# Mutating a minibinder against a carboxypeptidase regulatory-like domain

Our target, a carboxypeptidase regulatory-like domain-containing protein from a Planctomycetaceae bacterium, had this sequence: MRTLRFLSLTLLTLSLGGCGGGPNDSVTVAPVSGVVKLDGSPLPDAVITFYPEKGPTGIGMGDSSGAFIVKTNGQKGAPVGKCKVTVVAANQAGEVPEMDGNEAEYAKKTRLNAKYSSPETTDLIIDVTAEGNQNLQLDLDT

Our 85-residue minibinder began as: DDRDERGRLDRRKRKIERVLREMMKKPKGNKKLRRELRKLIKRIRGVKDEQQLAVLIRWYRRYFRKRGLDKWEEFWKKMWEILLQ

Structure prediction before any mutation:
Amino acid sequence: MRTLRFLSLTLLTLSLGGCGGGPNDSVTVAPVSGVVKLDGSPLPDAVITFYPEKGPTGIGMGDSSGAFIVKTNGQKGAPVGKCKVTVVAANQAGEVPEMDGNEAEYAKKTRLNAKYSSPETTDLIIDVTAEGNQNLQLDLDT
Amino acid sequence: DDRDERGRLDRRKRKIERVLREMMKKPKGNKKLRRELRKLIKRIRGVKDEQQLAVLIRWYRRYFRKRGLDKWEEFWKKMWEILLQ
Repeated sequence: MRTLRFLSLTLLTLSLGGCGGGPNDSVTVAPVSGVVKLDGSPLPDAVITFYPEKGPTGIGMGDSSGAFIVKTNGQKGAPVGKCKVTVVAANQAGEVPEMDGNEAEYAKKTRLNAKYSSPETTDLIIDVTAEGNQNLQLDLDT
Repeated sequence: DDRDERGRLDRRKRKIERVLREMMKKPKGNKKLRRELRKLIKRIRGVKDEQQLAVLIRWYRRYFRKRGLDKWEEFWKKMWEILLQ
């Protein structure tokens, strides 16, 4: 007669600490990606920001071809719902480092209309669906 | 909700500031670079939203690439990942 005992198992580690007002993990996001163009040509290296009516912002970092993928709080996607969208070129005025006295050589300004740089002035409104918007094309003007 | 976004911004600013301070500890011989990175930390403390922070870090990363400062690229990659969290 053998009796087999066992086994204790897995311990579910329940983290009880520090939960007062924690991260906003209730936001619903959906996949959002696309390309940014200025007057029909790709706009490289832009920062694209999705401002929902409530909750955290989504941020897309444009590449050299103008392509971007949005993330929100580390999750791929933008908040579902109506978002105001801003686009800022990385080389806009006032952002040039003062490292060696040749800063003017690198102070090329983008021709992008300033209205796109703030959620208070942008006219870009994207309704992010629950399925997402994976071939979004942001056609911008000077 | 604005309180949650301010809290996230402040945490990202602190994490990025720590990366910049590690970056400044690189071997001596580049005091001008340390001075410019201290100015960047001061600029970051005045940033008011996530977009301003992202634009500032993107611009400095691009500036370093154009100057052939590739040995610093791993610090910019780390800061970039913090912006996307």

The site spanned target strands carrying V47, I59, M61 and V88, along with neighbouring loops, including the stretch from A90 to M99. The binder's third helix supplied most of the starting contacts.

All structures were computed, and so was every judgment of whether binding rose, fell or held. Each candidate was built from, and compared with, the best design so far, the parent sequence.

## E5Q+R58I+Y60Q

By the model, E5Q+R58I+Y60Q left the chance of binding about the same, so we kept the parent sequence. In helix 3, isoleucine 58 gave up arginine's salt bridge to target D45 but reached target V47 and M61. Position 60 lost target P97 and M99, and the pose shifted. Gains and losses may have cancelled.

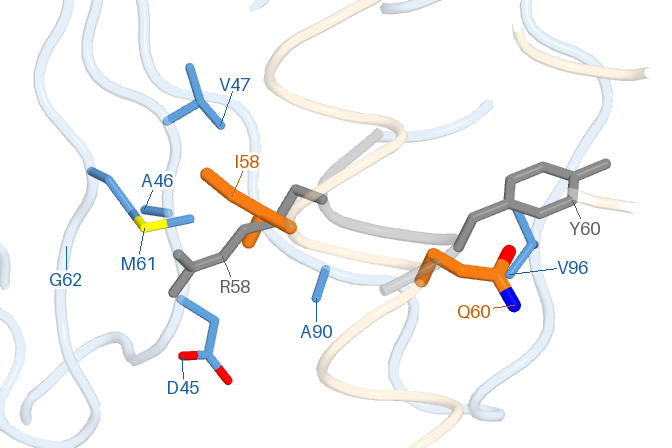
R58I+Y60Q near target D45, V47, M61 and V96, with old side chains gray, new ones orange and target residues blue. These views use one predicted model apiece and draw its polar contacts as dashes; only those that persist from model to model count as bonds in the text.

## W59L+W80K+Q85G

W59L+W80K+Q85G was more likely to bind, by the model, and became the parent sequence. Leucine 59 kept tryptophan's partners, including target A90, V96 and Y106, and lysine 80 in helix 4 still lay against target M61. Large rings thus seemed unnecessary. Terminal position 85 remained marginal, while binder R43 gained a hydrogen bond to the backbone of target V96. No single mutation could take the credit.

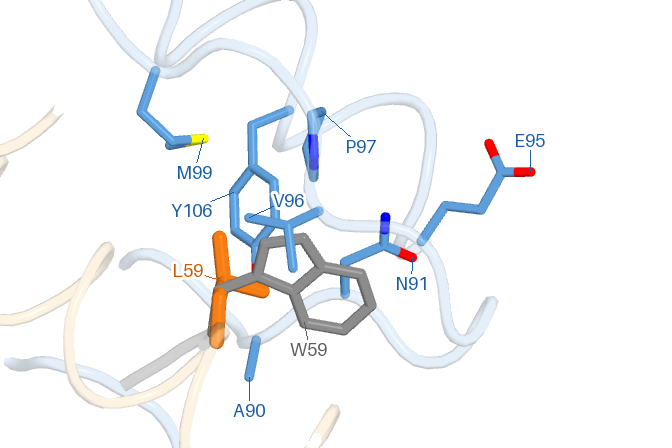
W59L among target A90, N91, V96, P97 and Y106.

## R43K+Q51K+V55N

The model judged R43K+Q51K+V55N far less likely to bind. It found no reliable placement, and we set the candidate aside. In the parent sequence, Q51 had hydrogen-bonded to target T86 and S117, and V55 had nestled against target V47 and V88. Polar asparagine plausibly suited that greasy patch poorly, though disturbing the hydrogen bonds from binder 43 and 51 could also have mattered.

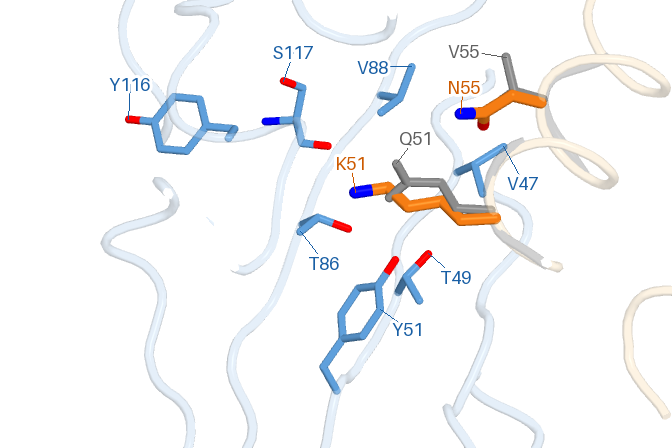
Q51K+V55N laid onto the earlier design's pose, near target V47, T86, V88 and S117.

## R12S+Q51E

R12S+Q51E was also far less likely to bind, by the model, and was dropped without a trustworthy pose. Serine in helix 1 was probably too short for arginine's hydrogen bond to target N73. Glutamate kept the shape of binder Q51 but replaced its hydrogen-bond donor with a negative charge. Either mutation might have been responsible.

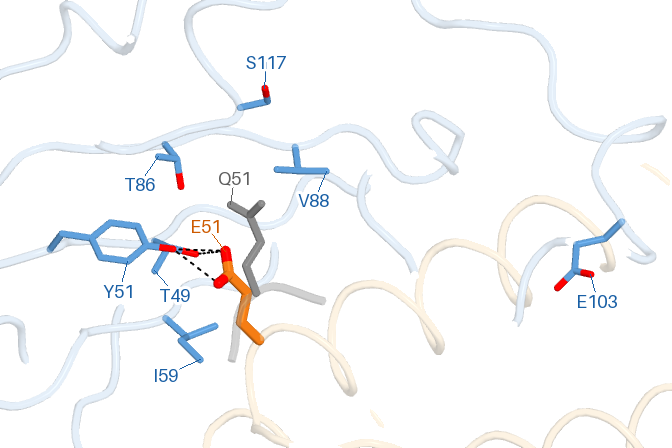
Q51E beside target Y51, T86, V88 and S117.

## R8Y+G46P+Y63R

With R8Y+G46P+Y63R, predicted binding became less likely, and the parent sequence stayed. Tyrosine 8 made fuller contact with target N73, and arginine 63 still touched target V96. However, binder R43 lost its hydrogen bond, and binder L59 lost target P97. Proline may have distorted the nearby part of helix 2, or arginine's charge may have suited the nonpolar V96 poorly.

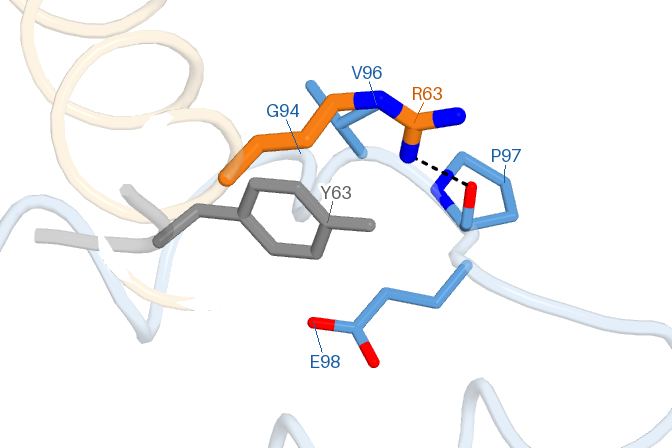
Y63R near target G94, V96, P97 and E98.

## L84M

L84M alone made no clear difference to the modelled likelihood of binding and was not retained. Methionine kept target M61 and K71, and the backbone hydrogen bond to target G74, but lost target I59. Elsewhere, binder R58 regained its salt bridge while R43 lost its hydrogen bond. This spot in helix 4 apparently accepted either aliphatic side chain.

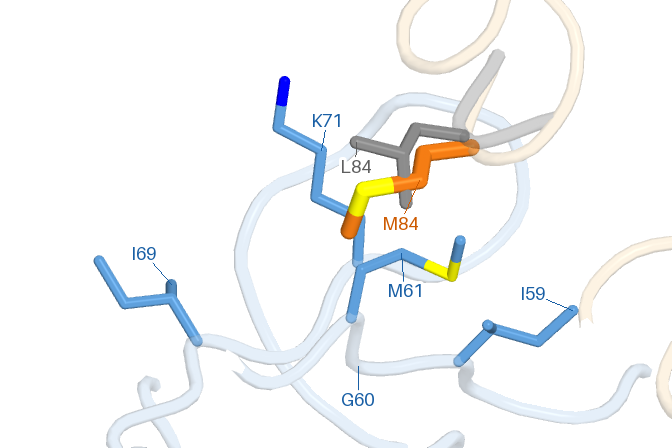
L84M near target I59, M61 and K71, with the old binder laid onto the new pose.

## Q51L+Y60L+K80I

Q51L+Y60L+K80I came out far less likely to bind, by the model, and was discarded. Leucine could not make the side-chain hydrogen bonds of binder Q51, and the other mutations altered residues resting on target V96 and M61. With no dependable pose, we could not assign the cause, but added hydrophobicity had not been enough.

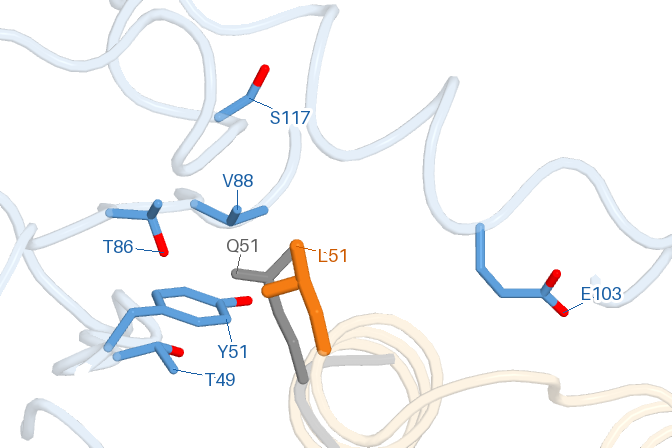
Q51L near target T49, Y51, T86 and S117.

## R8M+Q51D+L56I

The predicted chance of binding fell steeply for R8M+Q51D+L56I, which had no convincing pose and went no further. Binder R8 and L56 had only grazed the target, so suspicion fell on position 51. Aspartate, shorter than glutamine and charged, may have fitted poorly beside target T86 and V88.

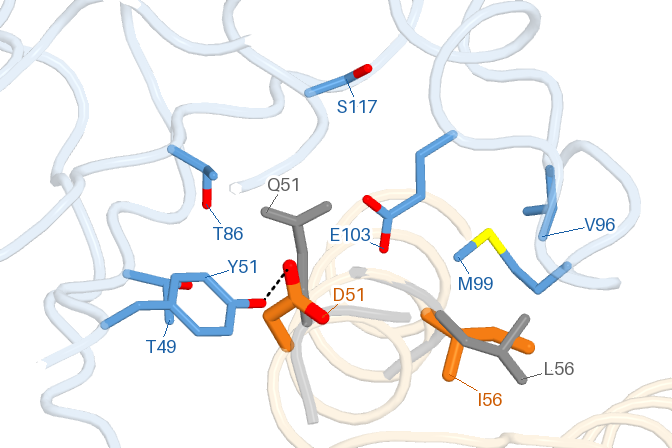
Q51D+L56I with target Y51, T86, V96, M99 and S117.

## R62V+Y63M

R62V+Y63M was far more likely to bind, by the model, and took over as the parent sequence. In helix 3, valine 62 kept arginine's contact with target A90, while methionine 63 held target V96 and added G94. Binder Q51 gained a hydrogen bond to target Y51, and binder A54 moved onto target I59. Slimmer nonpolar side chains may have seated the helix better against the loop, though their separate effects were unknown.

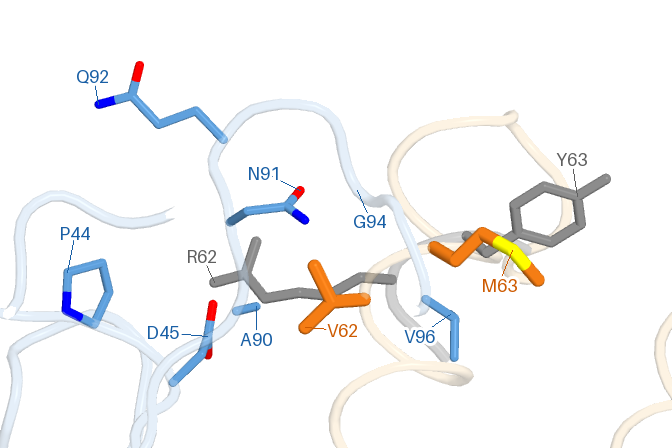
R62V+Y63M beside target D45, A90, G94 and V96.

## R43Y+V62A

The model rated R43Y+V62A far less likely to bind and could not place it with confidence, so the parent sequence stood. Binder R43 had been hydrogen-bonding to the backbone of target P97, and V62 had covered target A90. A rigid ring may have fitted that loop badly, or alanine may have left a gap.

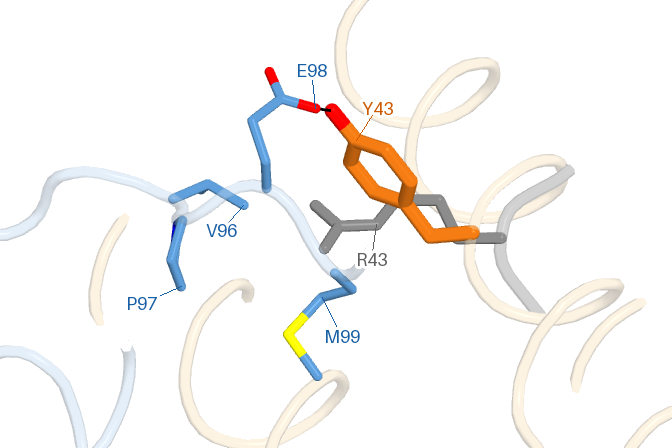
R43Y beside target V96, P97, E98 and M99.

## D4N+E5L

D4N+E5L was about as likely to bind as the parent sequence, by the model, and was not adopted. Position 4 lost its hydrogen bond to target N24, while leucine 5 settled against target P56. Either these effects balanced, or the tip of helix 1 contributed little.

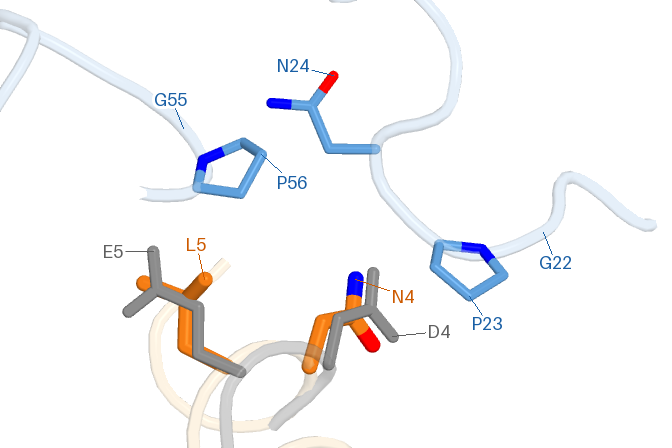
D4N+E5L near target P23, N24, G55 and P56.

## R58Q

R58Q on its own raised the predicted likelihood of binding and gave us a new parent sequence. Glutamine kept arginine's hydrogen bonds to the backbone of target D45 and G62, and its contacts with target V47 and M61, losing the bond to target A46. Binder R67 gained a backbone partner in target G94, while K66 lost one in target Q92. The contacts did not clearly explain the gain, but a neutral amide may have been easier to bury.

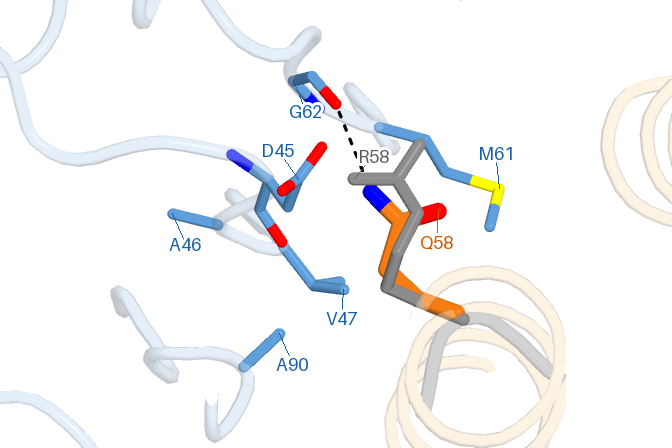
R58Q among target D45, A46, V47, M61 and G62.

## D2S+G7R+R8Y

By the model, D2S+G7R+R8Y was less likely to bind, so we left it behind. Binder positions 2 and 7 had no stable target contact before or after, and tyrosine 8 simply replaced arginine against target N73. In helix 4, K80 lost target M61 and L84 lost its bond to target G74. The local contacts offered no explanation.

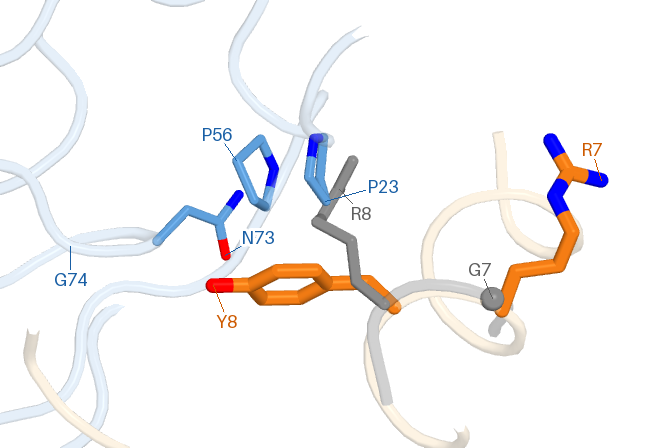
R8Y+G7R with target P23, P56, N73 and G74.

## A54G+Y60I+L84Y

A54G+Y60I+L84Y proved far less likely to bind in the model and was rejected. Glycine 54 lost target I59, and isoleucine 60 lost target V96. Tyrosine 84 added a hydrogen bond to the backbone of target M61 but also left target I59. Lost nonpolar contact, along with glycine's tendency to loosen helices, probably outweighed the new bond.

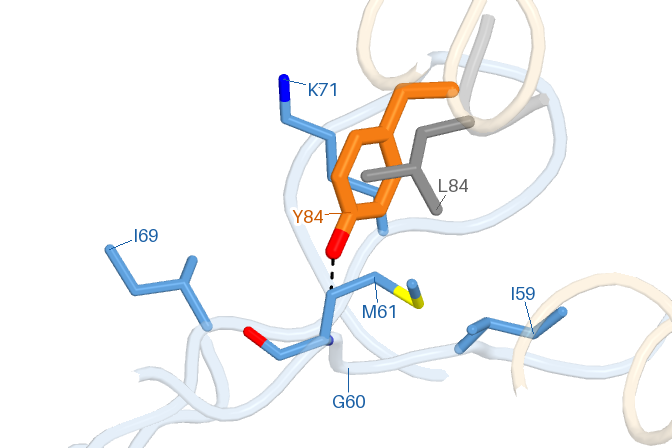
L84Y near target I59, M61 and K71.

## E5M+R43Q+Q51P

E5M+R43Q+Q51P left the modelled chance of binding essentially unchanged, and we kept the parent sequence. Binder positions 43 and 51 both lost their hydrogen bonds. Instead, proline 51 fitted against target T49, Y51, T57 and I59, and methionine 5 met target P56. Those bonds were therefore dispensable here, perhaps because a compact ring, early in helix 3, offered a snug fit in exchange.

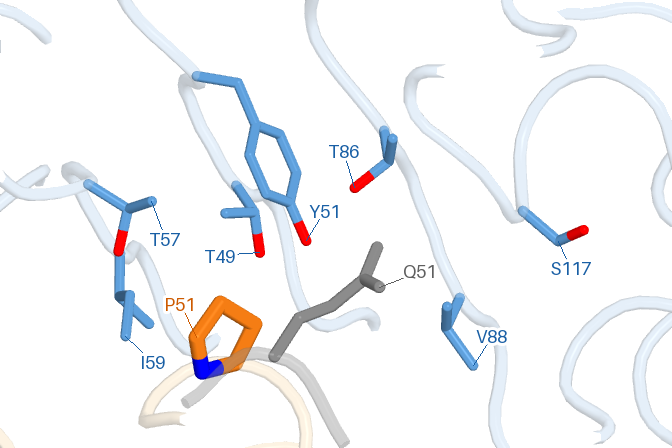
Q51P against target T49, Y51, T57 and I59.

## R12S+Q58I+Y60L

R12S+Q58I+Y60L made binding far less likely, by the model, and was not kept. Isoleucine 58 retained its nonpolar contacts and added target A90, but lost glutamine's hydrogen bonds. Leucine 60 lost target V96, serine 12 made no lasting contact, and the pose shifted. Isoleucine 58 had been tolerated in an earlier combination, so we could not blame it alone.

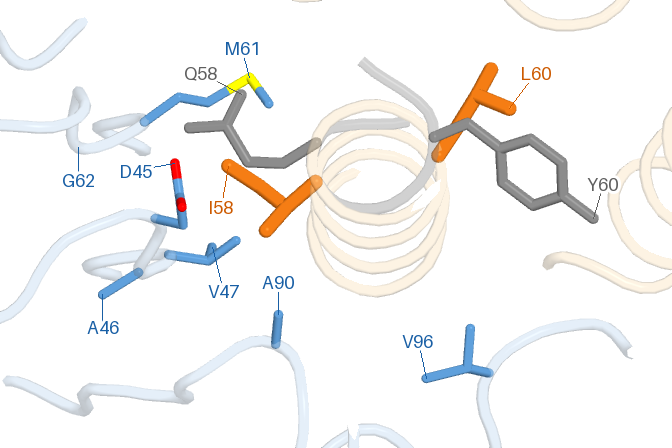
Q58I+Y60L near target D45, V47, M61, G62 and V96.

## The resulting design

The best design carried R58Q+W59L+R62V+Y63M+W80K+Q85G. By the model, it was far more likely to bind than the starting design, and its interface was predicted with confidence.

Its sequence was: DDRDERGRLDRRKRKIERVLREMMKKPKGNKKLRRELRKLIKRIRGVKDEQQLAVLIQLYRVMFRKRGLDKWEEFWKKMKEILLG

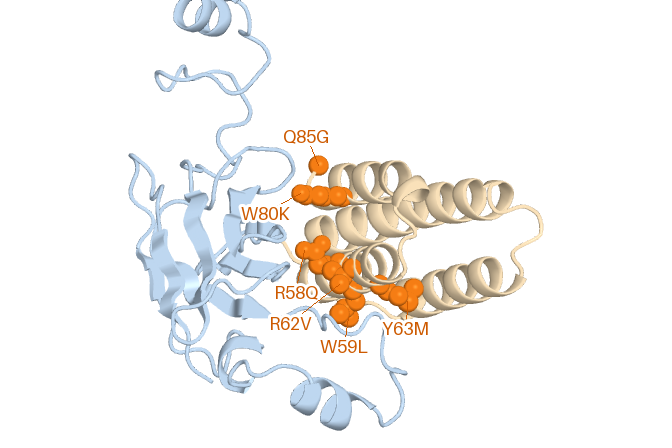
The whole final complex, with the target pale blue, the binder pale orange and side chains that differ from the start as orange spheres.

## What this target wanted

The predictions favored an interface carried by helix 3, with modestly sized nonpolar side chains. Binder A54 and V55 covered target I59, V47 and V88, while binder L59, V62 and M63 met the loop from target A90 to V96. In helix 4, leucine or methionine at 84 suited target M61 and K71.

Among polar contacts, the clearest predicted preference was glutamine over arginine at binder 58, bonding to the target backbone at D45 and G62. Binder 51 worked as a hydrogen-bonding glutamine or, in one combination, a close-fitting proline. Binder R43 and R67 held the target loop's backbone, and binder R65 paired with target D45.

The predictions argued against charged residues or leucine at binder 51, leucine or isoleucine in place of Y60, tyrosine at 8 and serine at 12. They also counselled against shrinking binder 54 or 62, or making 55 polar. All of these came bundled with other mutations, so they remained cautions rather than isolated effects.